# Designing a nanobody against a FeoA-like protein

The target is a ferrous iron transporter FeoA-like domain-containing protein from Planctomycetales.

Target sequence: MVTQSRHFADLPPANPVLLTDVSAGVMARVTEIAGHCEDALRLKALGVCSGRTVQVAAAGDPLIVRVAGARVGVSARLAQQVSVVPQLAPPAAAR

Starting nanobody, numbered sequentially along the chain: QVQLVESGGGLVQPGRSLRLSCAASGYPIIFFTSAWYRQAPGKQRELVASINFLGNTKYADSVKGRFTISRDNGKNTVYLQMNSLKPEDTAVYYCNVAKRRYWGQGTQVTVSS

The two are predicted to dock like this:
Amino acid sequence: MVTQSRHFADLPPANPVLLTDVSAGVMARVTEIAGHCEDALRLKALGVCSGRTVQVAAAGDPLIVRVAGARVGVSARLAQQVSVVPQLAPPAAAR
Amino acid sequence: QVQLVESGGGLVQPGRSLRLSCAASGYPIIFFTSAWYRQAPGKQRELVASINFLGNTKYADSVKGRFTISRDNGKNTVYLQMNSLKPEDTAVYYCNVAKRRYWGQGTQVTVSS
Repeated sequence: MVTQSRHFADLPPANPVLLTDVSAGVMARVTEIAGHCEDALRLKALGVCSGRTVQVAAAGDPLIVRVAGARVGVSARLAQQVSVVPQLAPPAAAR
Repeated sequence: QVQLVESGGGLVQPGRSLRLSCAASGYPIIFFTSAWYRQAPGKQRELVASINFLGNTKYADSVKGRFTISRDNGKNTVYLQMNSLKPEDTAVYYCNVAKRRYWGQGTQVTVSS
């Protein structure tokens, strides 16, 4: 048997999860925004769009995220439409 | 999605210790808040302990100083070390991940002489 890494959490996951499920402190890249174009426009106005990296600053309703250097509130309903891939990168000093 | 399997429950005498394990598969649980809940017969399910991505923990007042939640990211597993067990700790203990989203089947802990 080949020696296997036991650091499952060391590899970035490929499968997206909902932004509402992510723990405070996690950095994640937005991969998809589901639902109607009205919700997508509201999320984009907050800076939340595909390809953008966000950090969950506080879980809850609203979810508080840091995106593009700003802290913004995202309602739980809107956050449920946002798919993200979590990252293990440490919080950057320049946020 | 995330599957959770609890183990380590059983019948023990007061004052003894048990260690519960919750093995997760399907996704790295470090990215979610993990928790232990318990439910005694005729009572509501209550939070016992939680641990988030940053390692911040919370405990119910009734278990502070006696119970410790921890995790092993390499094994994708969350633990509950239960010391100085009392009869009032008797309950089914449930592993929970992502707030109220993923649940295990529960493991019985009975503390009785």

All structures and binding outcomes here are computed predictions rather than measurements.

## Y27->W and F31->V

Problem: After Y27->W and F31->V in CDR1, does the starting binder, our reference, bind more or less avidly?

Solution: Far less avidly, the model predicts. Binder Y27 packs against target P13, N15, V17 and P86 and hydrogen-bonds to the N15 backbone. W27 gains V85 but loses P13 and N15. The shorter V31 gives up target P13, Q87 and L88, and the pose shifts. Either replacement could be responsible, and neither is kept.

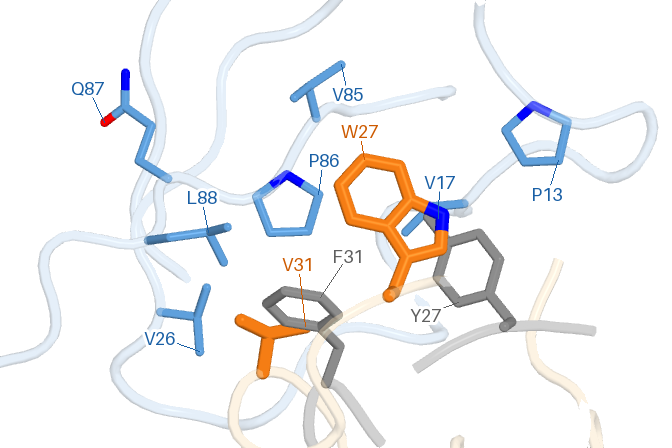
Y27->W and F31->V near target P13, V17 and P86, with old side chains gray, new ones orange and target residues blue. Only one of the repeated predictions is pictured each time, with dashes for its possible hydrogen bonds; the description keeps to bonds found in a majority of the models.

## K99->N

Problem: Does K99->N in CDR3 help the binder attach better?

Solution: No, predicted attachment is about as before. The lysine only grazes target A59, and asparagine finds no lasting partner, so little is lost or gained. The reference stands.

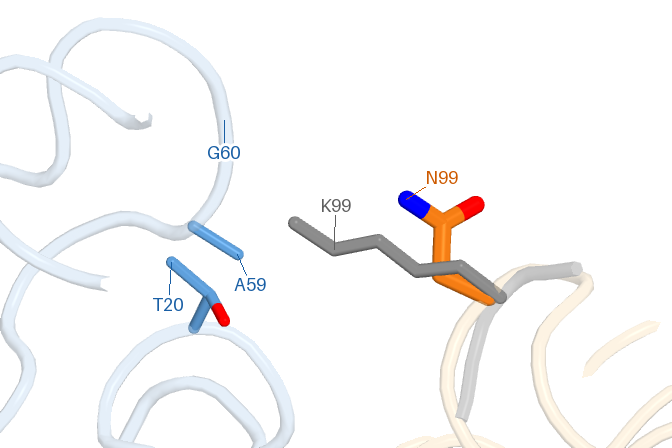
K99->N with target T20, A59 and G60.

## T33->G and F53->L

Problem: Could T33->G in CDR1 and F53->L in CDR2 give the binder a tighter hold?

Solution: No, the predicted hold is much looser. In the reference, binder T33 brushes target S23, while F53 hydrogen-bonds to S23 through its backbone and rests against G25 and V26. The variant cannot be placed reliably, so contacts cannot tell us which replacement matters. Both are dropped.

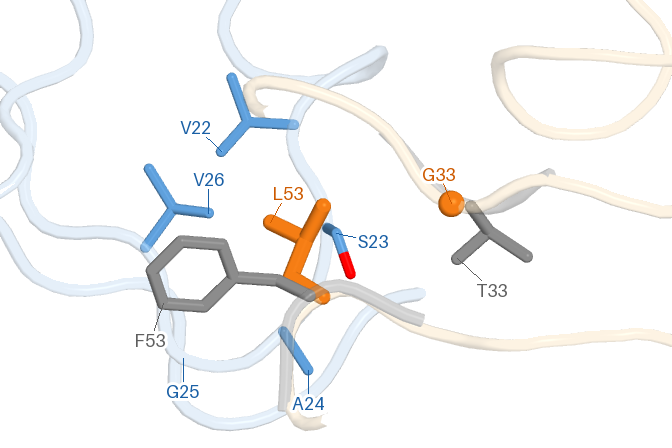
T33->G and F53->L laid onto the reference pose, near target S23, G25 and V26.

## A98->R

Problem: After A98->R in CDR3, does the binder bind more or less avidly?

Solution: Far less avidly, by prediction. Binder A98 sits against target D21, and with arginine the model finds no dependable pose. A positive charge beside an aspartate sounds attractive, but a site that fits a methyl group may lack room for so long a side chain. Alanine stays.

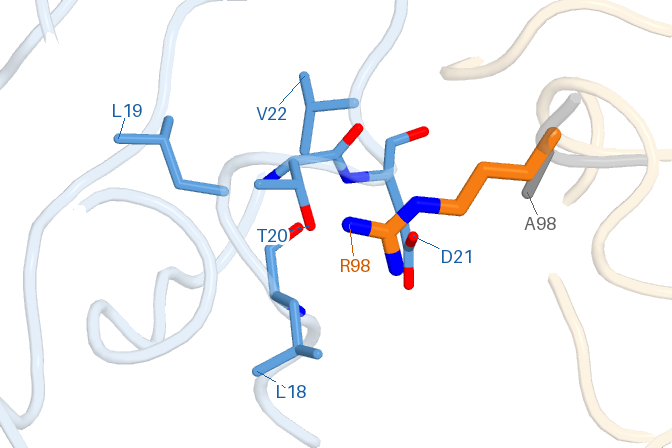
A98->R laid onto the reference pose, near target T20, D21 and V22.

## F53->A and K99->N

Problem: With F53->A and K99->N together, does the binder attach better than before?

Solution: Yes, it is predicted to attach better, and this variant becomes the reference. Binder A53 keeps the backbone hydrogen bond to target S23 but gives up the ring's packing against G25 and V26. N99 again has no lasting partner.

Since K99->N alone makes little difference, F53->A is the likelier contributor, though it is not tested by itself. Lost packing does not explain a gain; perhaps a small side chain lets CDR2 settle more comfortably.

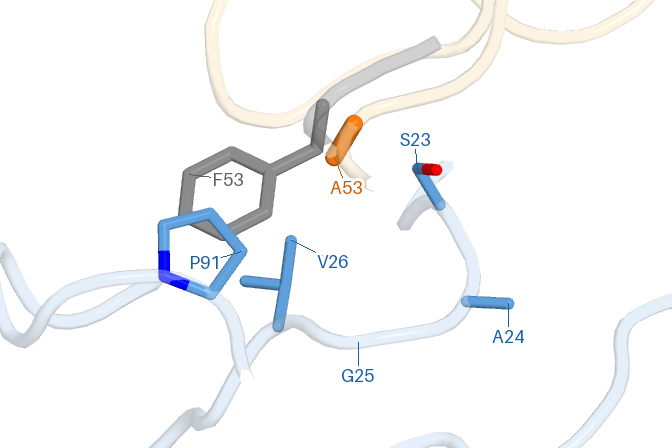
F53->A near target S23, G25, V26 and P91.

## T33->R and N56->D

Problem: Could T33->R in CDR1 and N56->D in CDR2 tighten the hold?

Solution: No, the modelled hold stays similar. Binder R33 skims target S23 just as threonine does, and position 56 has no persistent contact either way. Neither new charge finds a partner on the target. Binder P28 picks up target A9, but the reference is unchanged.

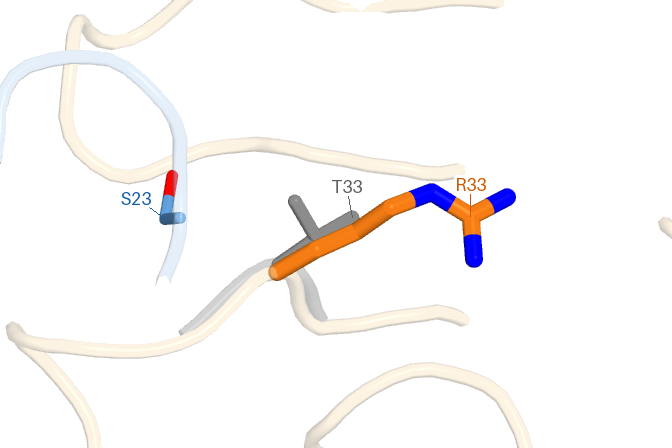
T33->R beside target S23.

## T33->G

Problem: After T33->G alone, is binding more or less avid?

Solution: Less avid, the prediction says, so threonine stays. Both residues make only glancing contact with target S23, which leaves the loss unexplained. Glycine may make the end of CDR1 too flexible.

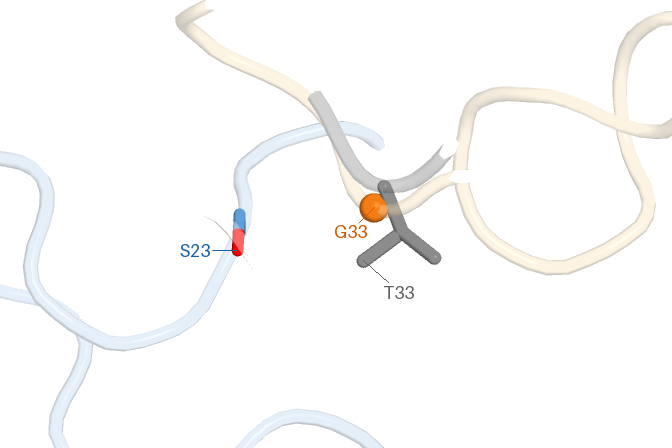
T33->G beside target S23.

## T33->I and A53->F

Problem: Do T33->I and A53->F make the binder attach better?

Solution: No, it is expected to attach far less well, and both are discarded. Binder I33 packs against target S23, and the restored F53 regains G25 and V26, so added contact is no guarantee of improvement. The result fits a preference for alanine at 53, but isoleucine may share the blame.

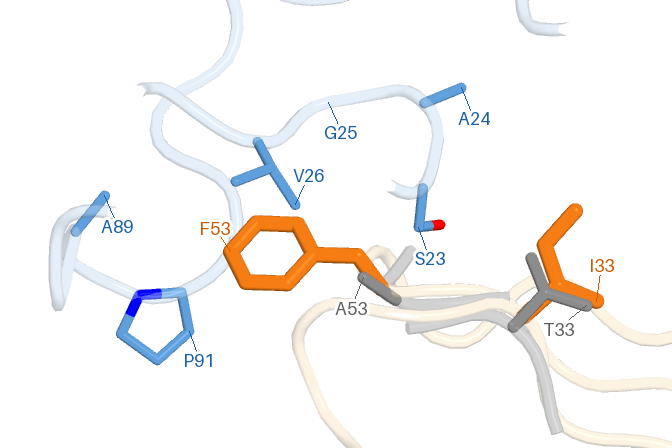
T33->I and A53->F near target S23, G25 and V26.

## N52->H

Problem: Could N52->H in CDR2 give a tighter hold?

Solution: No, a much looser hold is predicted. Binder N52 lightly touches target S23 and A24, and with histidine no reliable pose emerges. The bulkier ring may crowd this target loop or disturb the neighboring backbone bond from A53. Asparagine is retained.

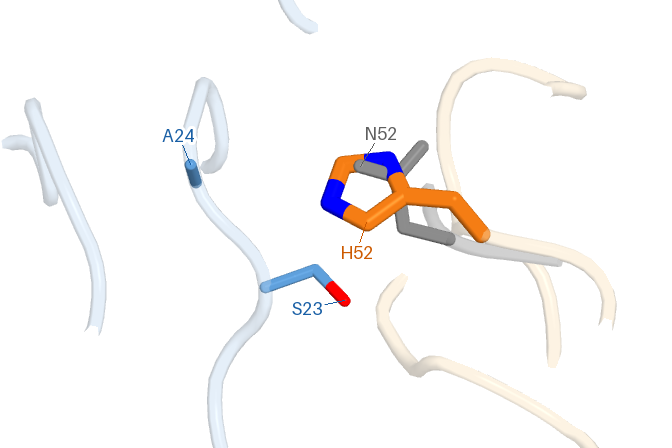
N52->H beside target S23 and A24.

## R101->W

Problem: After R101->W in CDR3, does the binder bind more or less avidly?

Solution: Far less avidly, according to the model. Binder R101 forms a salt bridge with target D21. Tryptophan has no charge to offer the carboxylate and makes no lasting contact in exchange, which probably explains the loss. Arginine stays.

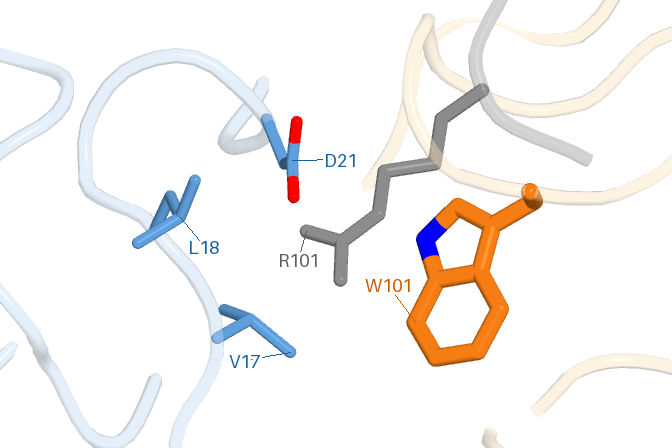
R101->W near target V17, L18 and D21.

## A98->G

Problem: Does A98->G leave the binder better attached?

Solution: Yes, predicted attachment improves, making this the new reference. Where alanine presses against target D21, glycine only grazes T20 and D21, and binder R101 gains packing against target L18. Removing the methyl group may let CDR3 nestle closer. Together with the arginine variant, this suggests that space at 98 is scarce.

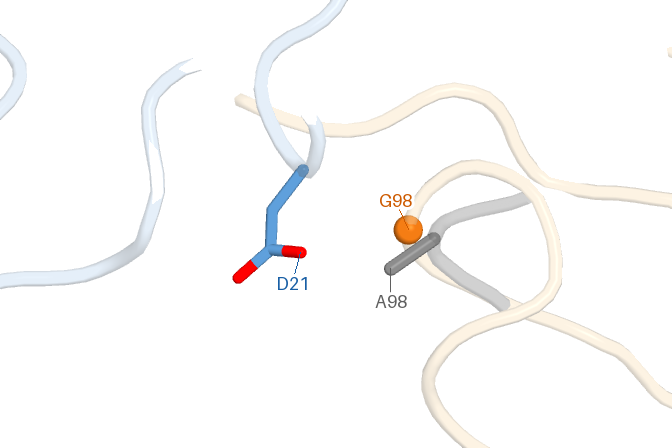
A98->G beside target D21.

## F31->G

Problem: Could F31->G strengthen the binder's hold?

Solution: No, the computed hold is far looser. Binder F31 lies against target P13, P86, Q87 and L88, and its backbone hydrogen-bonds to that of S23. With glycine, the binder has no convincing placement. The ring probably anchors CDR1 on this largely nonpolar patch, and it stays.

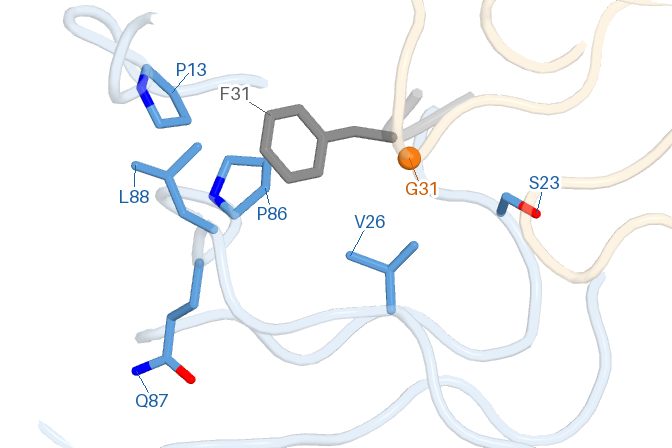
F31->G laid onto the reference pose, near target P13, P86, Q87 and L88.

## Y102->W

Problem: After Y102->W in CDR3, is binding more or less avid?

Solution: More avid, the model suggests, and the variant takes over as the reference. Tyrosine hardly reaches target D21, whereas tryptophan packs against both D21 and V17. Its broader ring plausibly covers nonpolar surface on the valine that tyrosine misses.

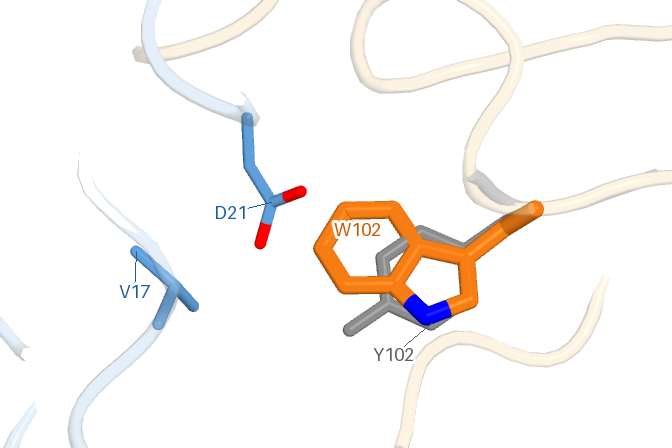
Y102->W beside target V17 and D21.

## T33->Y

Problem: Does the binder attach better with T33->Y?

Solution: No, predicted attachment is far weaker, so threonine remains. Tyrosine adds only a faint touch on target D21 to the one on S23. Elsewhere, binder Q1 and N99 lose hydrogen bonds to the backbones of target P16 and T20, respectively, and binder L54 leaves target P91.

Size alone is an unlikely cause, since arginine is tolerated here alongside N56->D. A rigid ring may be harder to accommodate than a flexible chain.

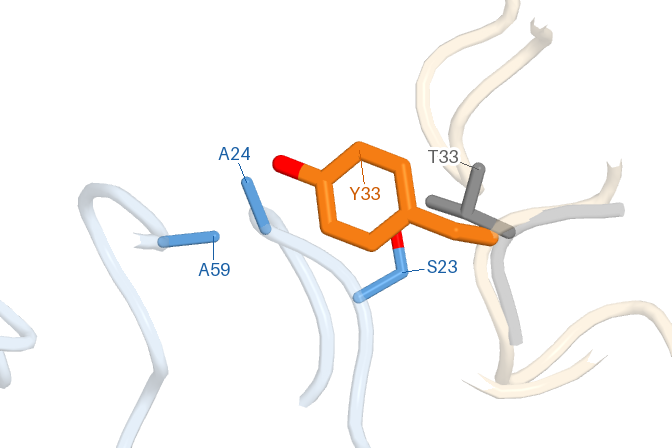
T33->Y near target S23, A24 and A59.

## F31->I

Problem: Could F31->I give the binder a firmer hold?

Solution: No, the predicted hold is looser, and phenylalanine stays. Isoleucine keeps the backbone bond to target S23 and packs against V26 and P86, but misses P13, Q87 and L88, as valine does. Binder Y27 also loses target P86. Being hydrophobic seems insufficient without the ring's reach.

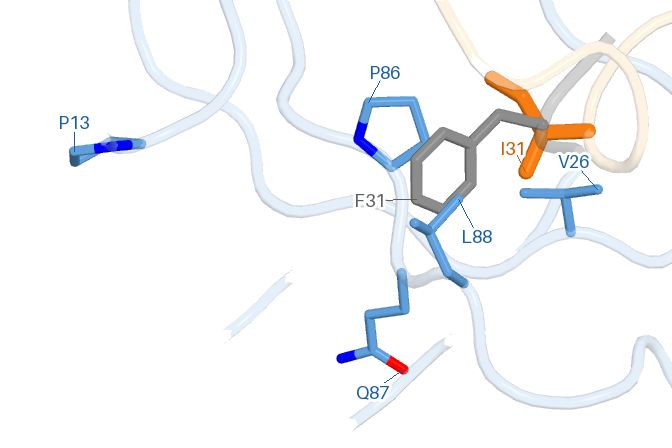
F31->I near target P13, V26, P86, Q87 and L88.

## L54->I

Problem: After L54->I in CDR2, does the binder bind more or less avidly?

Solution: Apparently neither; predicted binding looks unchanged. Leucine rests against target A24, G25, P91 and A93, while isoleucine keeps only G25. The other contacts seem to contribute little. The reference keeps leucine.

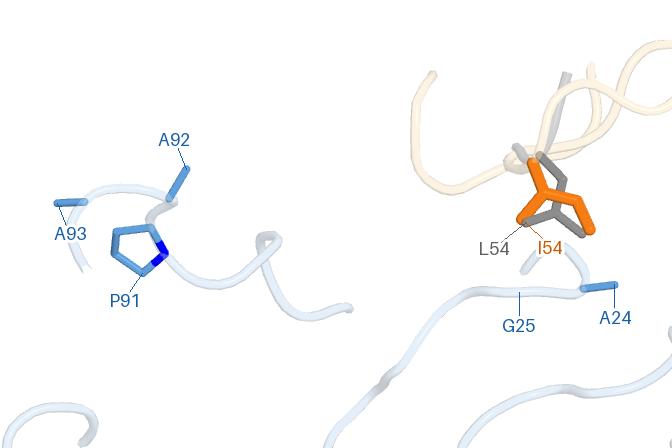
L54->I near target A24, G25, P91 and A93.

## F31->M and R101->M

Problem: With F31->M and R101->M, does the binder attach better than before?

Solution: No, it is predicted to attach far less well, with no trustworthy pose. The pair removes both the ring that spans target P13 and P86 to L88 and the arginine that pairs with D21 and rests on L18. Flexible, uncharged methionine presumably mimics neither well, but the effects cannot be separated. Neither is kept.

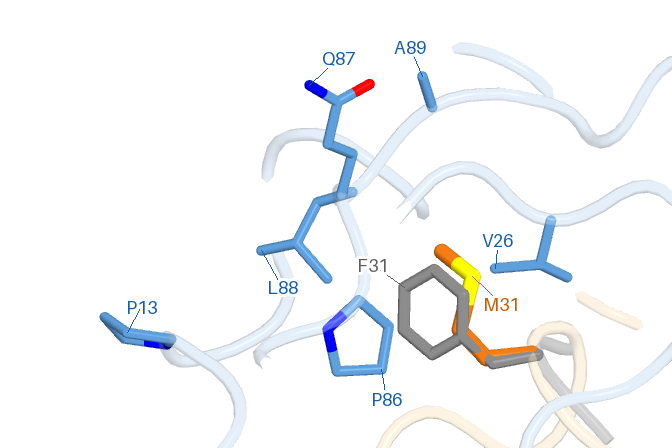
F31->M laid onto the reference pose, near target P13, P86, Q87 and L88.

## The resulting design

The best design carries F53->A, A98->G, K99->N and Y102->W. Its interface is confidently modelled, and its predicted binding is far better than at the start.

Final sequence: QVQLVESGGGLVQPGRSLRLSCAASGYPIIFFTSAWYRQAPGKQRELVASINALGNTKYADSVKGRFTISRDNGKNTVYLQMNSLKPEDTAVYYCNVGNRRWWGQGTQVTVSS

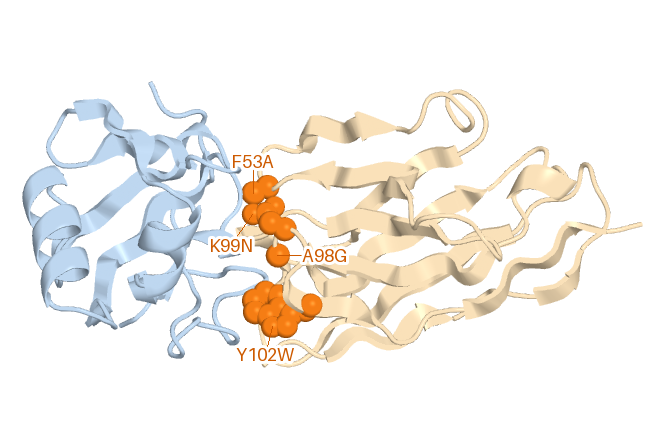
The whole final complex, with the target pale blue, the binder pale orange and side chains that differ from the start as orange spheres.

## What this target wants from a binder

In CDR1, the predictions favor phenylalanine at binder position 31, spanning target P13, P86, Q87 and L88. Binder Y27 adds packing and a bond to the target N15 backbone, though it is never varied alone. The untested I30 and F32 cover target F8 and the V17 and D21 pair, respectively.

Around target D21, they favor a positive R101 for the salt bridge, a minimal G98 and a broad W102 that also reaches V17. Binder N99 ends up hydrogen-bonded to the backbones of target T20 and V22, although K99->N alone shows no benefit.

Beside target S23, they favor binder T33, N52 and probably a small A53, with the backbones of 31 and 53 supplying hydrogen bonds. Position 54 accepts leucine or isoleucine.

The predictions argue against losing the ring at binder position 31 or the charge at 101, and against arginine at 98, histidine at 52, and glycine or tyrosine at 33.